Biochemist: A protein surface that mixes charged and greasy side chains poses a chemical problem: a binder has to cover the nonpolar parts without stranding a charge away from water. Here that surface belongs to a HEPN domain-containing protein from Nitrospirota, and the binder is a nanobody, numbered sequentially rather than by an antibody scheme.

The target sequence: MKERLMQARESMEEAKLLHKEKVGNKLVLAKLYHAMIYCLFALFRIKEIGHLTHADIIERFEKEYVMPGFFDASILKVLRHVYDLTHECDCEHMPVPADDDIRLTMQTAEEFITQTENCFKKM

The starting nanobody: QVQLQESGGGLVQPGGSLRLSCAASGSIDSFSVMGWYRQAPGKQRELVAAIALDGLTNYADSVKGRFTISRDNAKNTVYLQMNSLKPEDTAVYYCTARSRKERYPYWGQGTQVTVSS

Predicted starting complex, target first:
Amino acid sequence: MKERLMQARESMEEAKLLHKEKVGNKLVLAKLYHAMIYCLFALFRIKEIGHLTHADIIERFEKEYVMPGFFDASILKVLRHVYDLTHECDCEHMPVPADDDIRLTMQTAEEFITQTENCFKKM
Amino acid sequence: QVQLQESGGGLVQPGGSLRLSCAASGSIDSFSVMGWYRQAPGKQRELVAAIALDGLTNYADSVKGRFTISRDNAKNTVYLQMNSLKPEDTAVYYCTARSRKERYPYWGQGTQVTVSS
Repeated sequence: MKERLMQARESMEEAKLLHKEKVGNKLVLAKLYHAMIYCLFALFRIKEIGHLTHADIIERFEKEYVMPGFFDASILKVLRHVYDLTHECDCEHMPVPADDDIRLTMQTAEEFITQTENCFKKM
Repeated sequence: QVQLQESGGGLVQPGGSLRLSCAASGSIDSFSVMGWYRQAPGKQRELVAAIALDGLTNYADSVKGRFTISRDNAKNTVYLQMNSLKPEDTAVYYCTARSRKERYPYWGQGTQVTVSS
């Protein structure tokens, strides 16, 4: 769990650096997505992904953390949006994410990491 | 196979207290989430409180500070302490429990809580 939260923070820091240096919004988004996925790995104590897909883990997050109200539905909406953008969907072309989308996703990922860390402090 | 049995409902005056219990029976492991929903006549069922296996809790805004959820993992039992009850808390209260091994949660049959002077 602590290792996964460290990975989430590392991905977040990489995303911030790439964003500041104007490297490209696609790469920034990919790092933000990884940060959020590492939060899920921490919540579910996943050491190895094994048979689970990212879609499976996101569905578990919805059922076990969002529907009971432990996490805000807005985090799930952003996570699913970014999942769709970084994986194949109806469109084979991923548009370059707008700066406003990057800013919202950065804000959401920071909130997600913070709330995940808080889950482990008082349990 | 899994059955949830609620108890502790009843009639109480405004400002009073009740404690609901819900025990799970059958062949079961741990539940990842247990909780309480309620449904008043003519209204949709709403979340009241939830508690995760690791102790994380959530409450509806309308009950924060008045209701306390807890669980006994050894007994697979969830409790709802309801203090400072109001007439608007009148509803059927349903226990829920979710296992990671199942897609759908289990539901109890419900227990009536009536708050009336």

Structural biologist: The structures are all predictions, and every statement about binding is inferred from them, with nothing measured. Each candidate is compared with the template, meaning the best design so far.

Biochemist: How is binding affected by A52L, in the nanobody's CDR2?

Structural biologist: Negatively, in the prediction. Leucine adds nonpolar bulk, but neither the starting design nor this candidate has a reliable placement on the target, so no contact explains the drop.

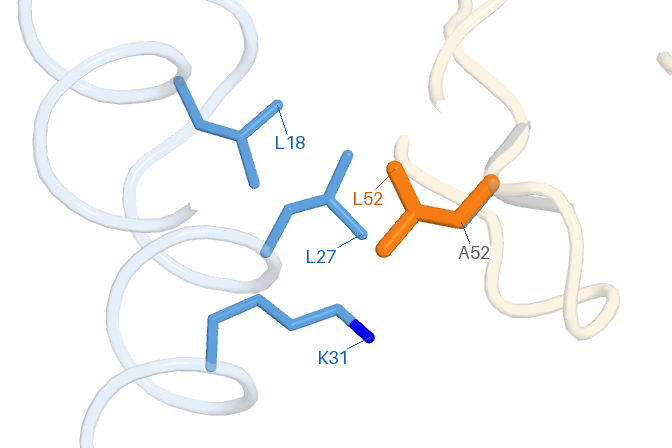
A52L near target Leu18, Leu27 and Lys31, with the old binder laid onto the new pose, the old side chain in gray, the new in orange and target residues in blue. In every panel, a dashed line is a polar contact in that particular model; the text goes by what most predictions agree on, which may be fewer bonds.

Biochemist: Do S32G, D54E and R100G, one in each CDR, improve affinity?

Structural biologist: No, predicted affinity drops. Two glycines may loosen the loops, but the binding mode is too uncertain to blame any one edit.

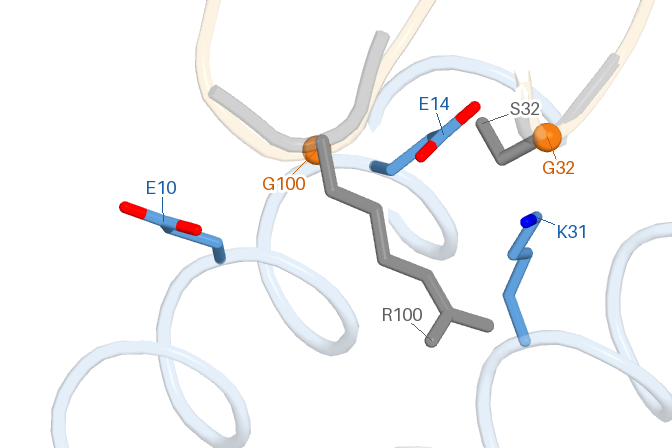
R100G and S32G with target Glu10, Glu14 and Lys31, the old binder superposed on the new pose.

Biochemist: What is the expected effect of A52I?

Structural biologist: It is expected to diminish binding. Isoleucine branches closer to the backbone than leucine does, but it too leaves the nanobody without a convincing position.

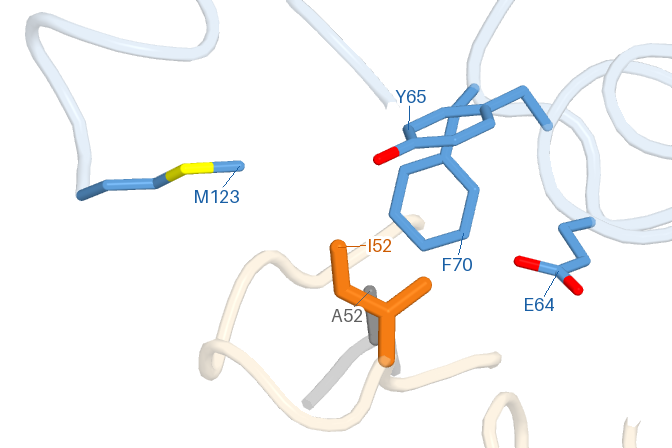
A52I with target Glu64, Tyr65, Phe70 and Met123.

Biochemist: Would you expect D54E with R100F to destabilise the complex?

Structural biologist: Yes, the modelled complex is likely destabilised. An acid in CDR2 grows longer and CDR3 trades a positive charge for an aromatic ring, with no dependable partner for either.

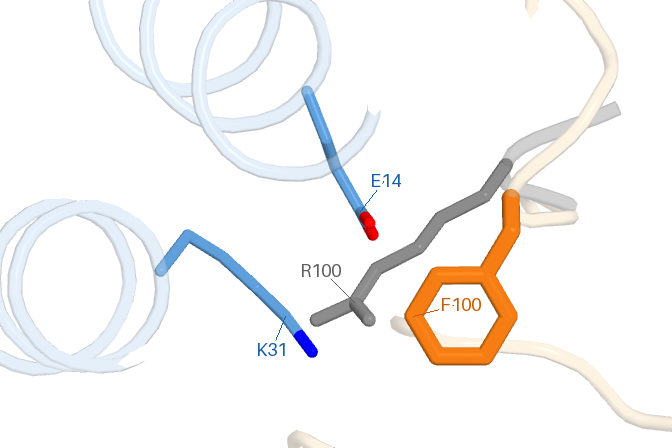
R100F with target Glu14 and Lys31, the old binder overlaid on the new pose.

Biochemist: Do D54P and L56W push affinity up or down?

Structural biologist: Down, as computed. Proline restricts the CDR2 backbone and tryptophan adds a broad ring, but where they would meet the target is unresolved.

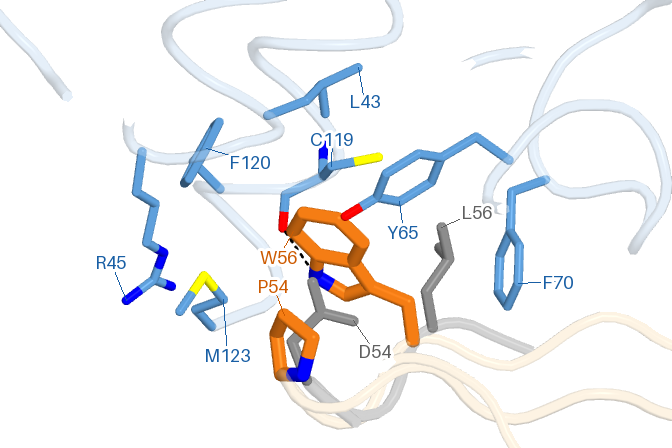
L56W and D54P with target residues including Arg45, Tyr65, Phe70 and Met123.

Biochemist: How is binding affected by R100F alone?

Structural biologist: Negatively, the prediction says. On the starting design, phenylalanine is unfavorable even without D54E, and there is no trustworthy interface to show why.

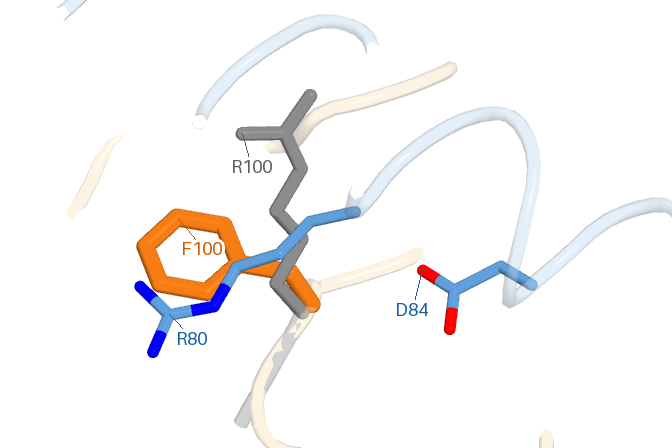
R100F with target Arg80 and Asp84, the old binder laid onto the new pose.

Biochemist: Does pairing L56M with R100M improve affinity?

Structural biologist: No, computed affinity falls. Methionine is flexible and can adapt to many nonpolar surfaces, yet the nanobody still settles on no clear site.

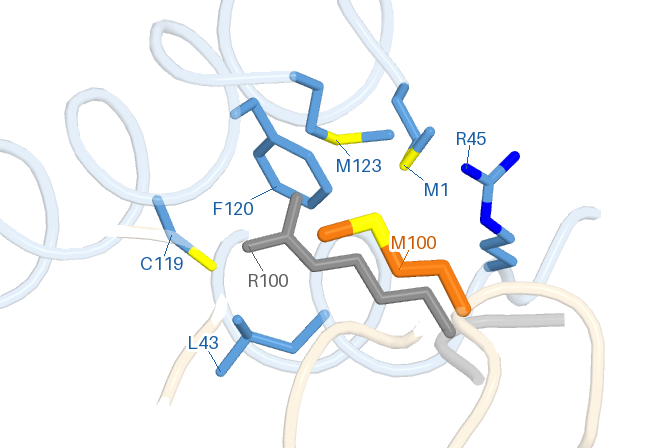
R100M with target residues including Leu43, Arg45 and Phe120, the old binder superposed on the new pose.

Biochemist: What should I expect from I51V, N58R and R103N?

Structural biologist: Weaker predicted binding. The edits trim a nonpolar side chain and in effect move a positive charge from CDR3 to CDR2. The placement remains doubtful, so the cause is unclear.

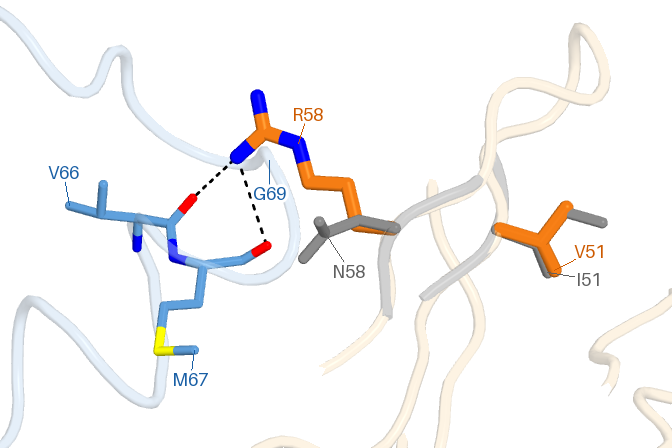
N58R and I51V with target Val66, Met67 and Gly69, the old binder overlaid on the new pose.

Biochemist: Would I51E with L56M destabilise the complex?

Structural biologist: Yes, that is the prediction. Nanobody position 51 usually faces into the fold, where a charge could be costly, though no reliable contacts support an explanation. The starting design remains the template.

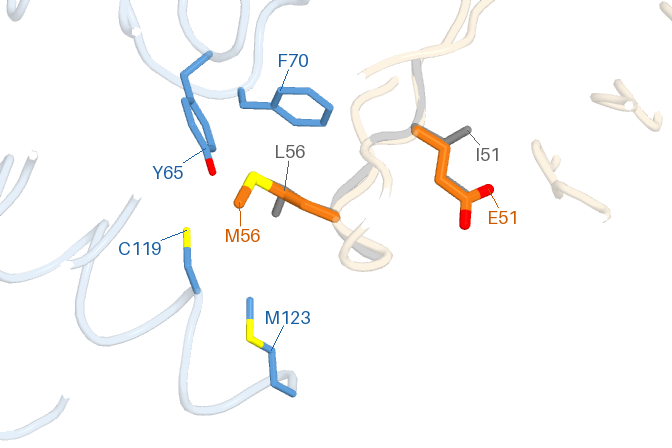
L56M and I51E with target Tyr65, Phe70, Cys119 and Met123.

Biochemist: Does A52L together with R98Y move affinity up or down?

Structural biologist: Up, by a large predicted margin. Where no contacts could be assigned before, there is now a well-defined interface. In CDR2, binder Leu52 rests against target Tyr65 and Phe70, a natural match of aliphatic chain and aromatic rings. In CDR3, binder Tyr98 lies against target Lys63 and Glu64. Its ring plausibly covers their hydrocarbon stems, whereas arginine might be repelled by the lysine.

Since A52L alone is unfavorable, R98Y makes the difference when leucine is present, but that doesn't show it would suffice alone. Both edits enter the template.

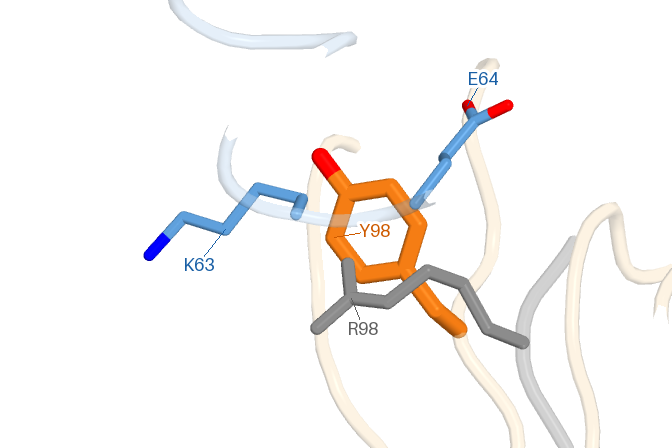
R98Y with target Lys63 and Glu64.

Biochemist: How does binding respond to P105D, in CDR3?

Structural biologist: Positively, as modelled. Binder Pro105 has no consistent contact with the target, while Asp105 forms a salt bridge with target Lys63, the lysine that binder Tyr98 already touches. Elsewhere, Tyr37 in the nanobody framework gains a hydrogen bond to the backbone of target Met67. The charge pair probably helps, and removing proline may also let the loop adjust. P105D is carried forward.

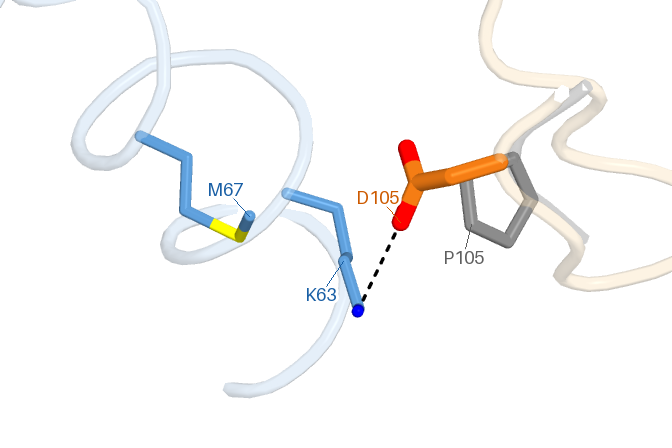
P105D with target Lys63 and Met67.

Biochemist: Does D54E improve the affinity of this template?

Structural biologist: No, predicted affinity is about steady. Binder Asp54 forms a salt bridge with target Arg45 and touches target Met123. Glutamate, one methylene longer, keeps the bridge and loses the methionine contact, which suggests that contact matters little here. The template is unchanged.

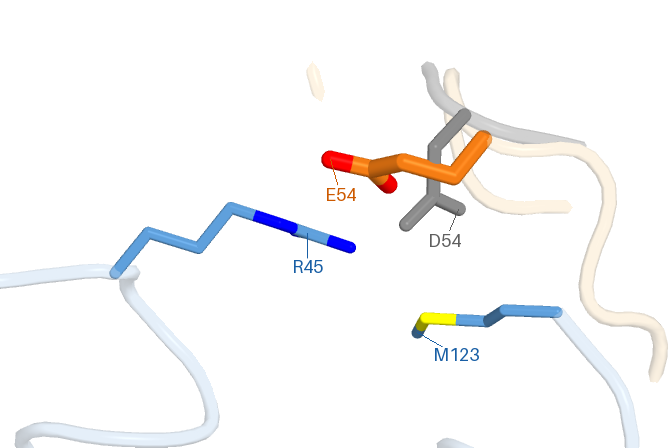
D54E with target Arg45 and Met123.

Biochemist: What is the expected effect of S32N with D54E?

Structural biologist: Essentially no effect is expected. In CDR1, binder Ser32 both touches target Glu64 and hydrogen-bonds to it, while Asn32 keeps only the packing. Binder Glu54 merely grazes target Arg45, without the aspartate's salt bridge or its contact with target Met123. Those losses would suggest a penalty, so the contacts don't explain the even result. The pair is not adopted.

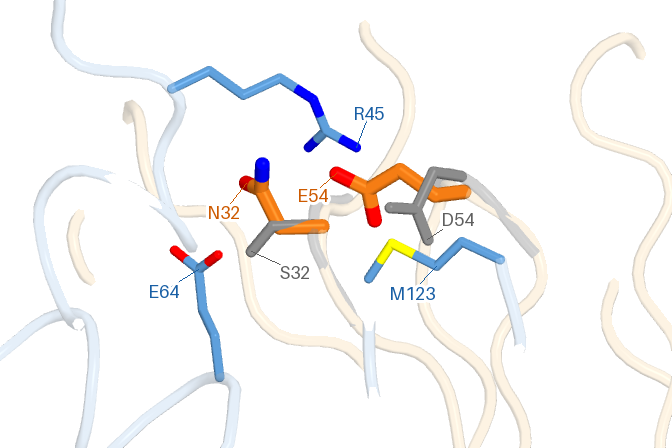
S32N and D54E with target Arg45, Glu64 and Met123.

Biochemist: Would you expect R100F to destabilise the complex on this template?

Structural biologist: Yes, the modelled complex is likely less stable. Binder Arg100 has mixed surroundings: it forms a salt bridge with target Glu64 but also lies against target Arg60, a like charge. Phe100 removes that repulsion and packs against the target's Leu52, Asp56 and Arg60. Binder Arg103 also gains packing with target Asp56, and binder Asp105 with target Lys63. My inference is that, in this setting, the added packing doesn't repay the lost salt bridge.

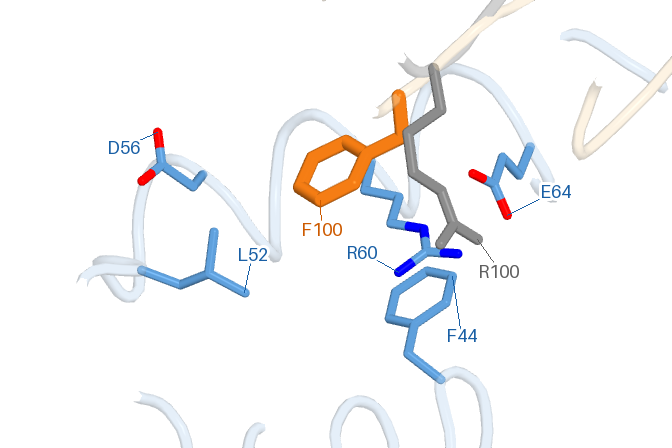
R100F with target Phe44, Leu52, Asp56, Arg60 and Glu64.

Biochemist: Do L53S and R100H push affinity up or down?

Structural biologist: Down, by the prediction. Binder position 53, in CDR2, makes no lasting target contact as either leucine or serine. His100 still touches target Arg60 but lacks arginine's bridge to target Glu64. That loss may contribute, although L53S could also affect the shape of its loop.

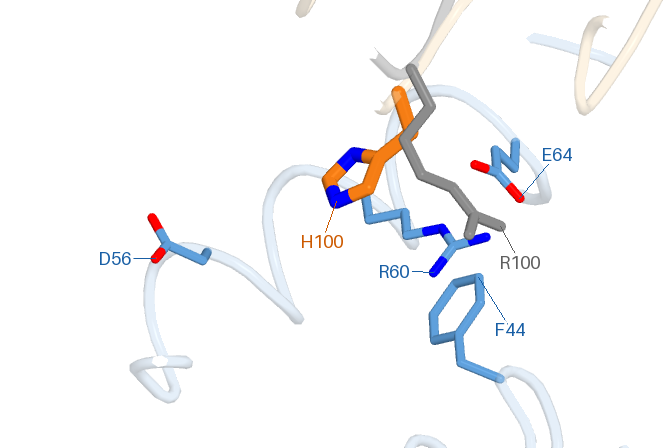
R100H with target Phe44, Asp56, Arg60 and Glu64.

Biochemist: How is binding affected by combining S32N, D54E and R100F?

Structural biologist: Positively, in the prediction, and all three enter the template. Binder Asn32 stays against target Glu64 without serine's hydrogen bond. Binder Glu54 keeps the salt bridge to target Arg45, leaves target Met123 and comes near the like charge of target Glu64. Binder Phe100 lies against target Leu52 and Arg60, giving up both arginine's repulsion and its salt bridge. Elsewhere, binder Asp105 adds packing with target Lys63, and binder Arg103 loses a salt bridge with target Glu59.

S32N with D54E is neutral and R100F alone is unfavorable, so the gain belongs to the combination. Perhaps the three loops seat differently together, but the contacts don't clearly account for it.

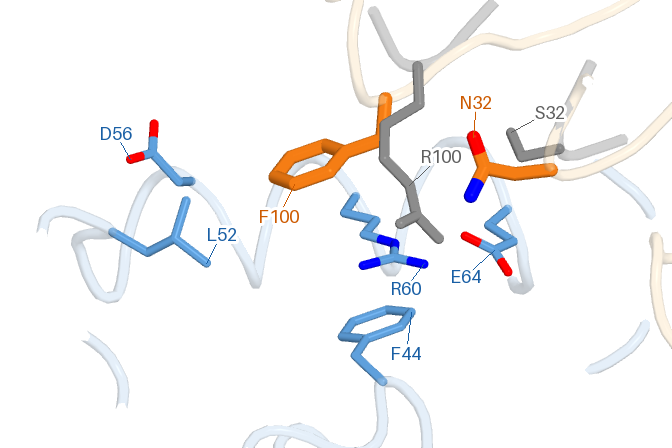
R100F and S32N with target Phe44, Leu52, Asp56, Arg60 and Glu64.

Biochemist: Do L52A, E54D and F100V improve affinity?

Structural biologist: No, predicted affinity drops sharply, and the nanobody no longer has a credible placement. In the template, binder Leu52 covers target Tyr65 and Phe70, Glu54 pairs with target Arg45, and Phe100 meets target Leu52 and Arg60. Aspartate makes the same salt bridge in the preceding template, so I suspect the two shrunken nonpolar side chains, though no edit is isolated. Binder Tyr98 is still present and evidently cannot hold the interface by itself.

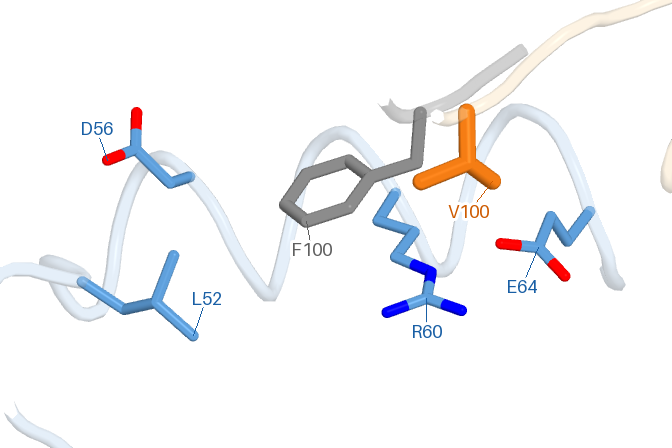
F100V with target Leu52, Asp56, Arg60 and Glu64.

Biochemist: What effect should L56D have on binding?

Structural biologist: It is expected to weaken binding. Binder Leu56, in CDR2, nestles against target Phe70 and Lys122, whereas Asp56 hardly reaches Phe70 and forms no salt bridge with the lysine. The position seems to serve as nonpolar cover, which a short, charged side chain supplies poorly. Leucine stays.

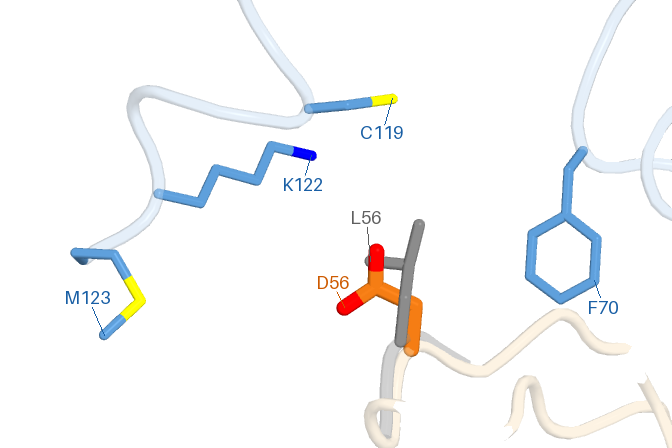
L56D with target Phe70, Cys119, Lys122 and Met123.

Biochemist: Which design comes out best overall?

Structural biologist: The one carrying S32N, A52L, D54E, R98Y, R100F and P105D. It is predicted to bind far better than the starting design, through a confidently modelled interface.

Its sequence: QVQLQESGGGLVQPGGSLRLSCAASGSIDSFNVMGWYRQAPGKQRELVAAILLEGLTNYADSVKGRFTISRDNAKNTVYLQMNSLKPEDTAVYYCTAYSFKERYDYWGQGTQVTVSS

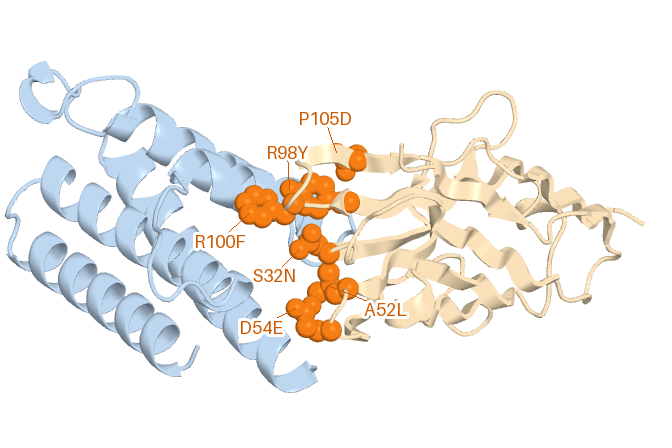
The whole final complex, with the target in pale blue, the binder in pale orange and side chains that differ from the start as orange spheres.

Biochemist: What does this target want from a binder?

Structural biologist: The predictions favor nonpolar cover over target Tyr65, Pro68 and Phe70. Binder Leu52 and Leu56 meet the aromatic patch, Ala50 touches both Phe70 and Pro68, and Val33 and Leu47 also lie against the proline. The backbone of that target loop takes hydrogen bonds, at Met67 from binder Tyr37 and at Pro68 and Gly69 from binder Asn58.

Along the charged helix, they favor aromatic rings: binder Tyr98 against target Lys63 and Glu64, and binder Phe100 against target Arg60 and the nearby target Leu52. That phenylalanine is favored only alongside binder Asn32 and Glu54, and otherwise arginine fares better. They also favor acids at binder positions 105 and 54, facing target Lys63 and Arg45 respectively.

They argue against aspartate at binder position 56, probably against shrinking positions 52 and 100 together, and against judging an edit apart from its neighbours, since A52L and R100F each fare worse alone yet both belong to the best predicted design.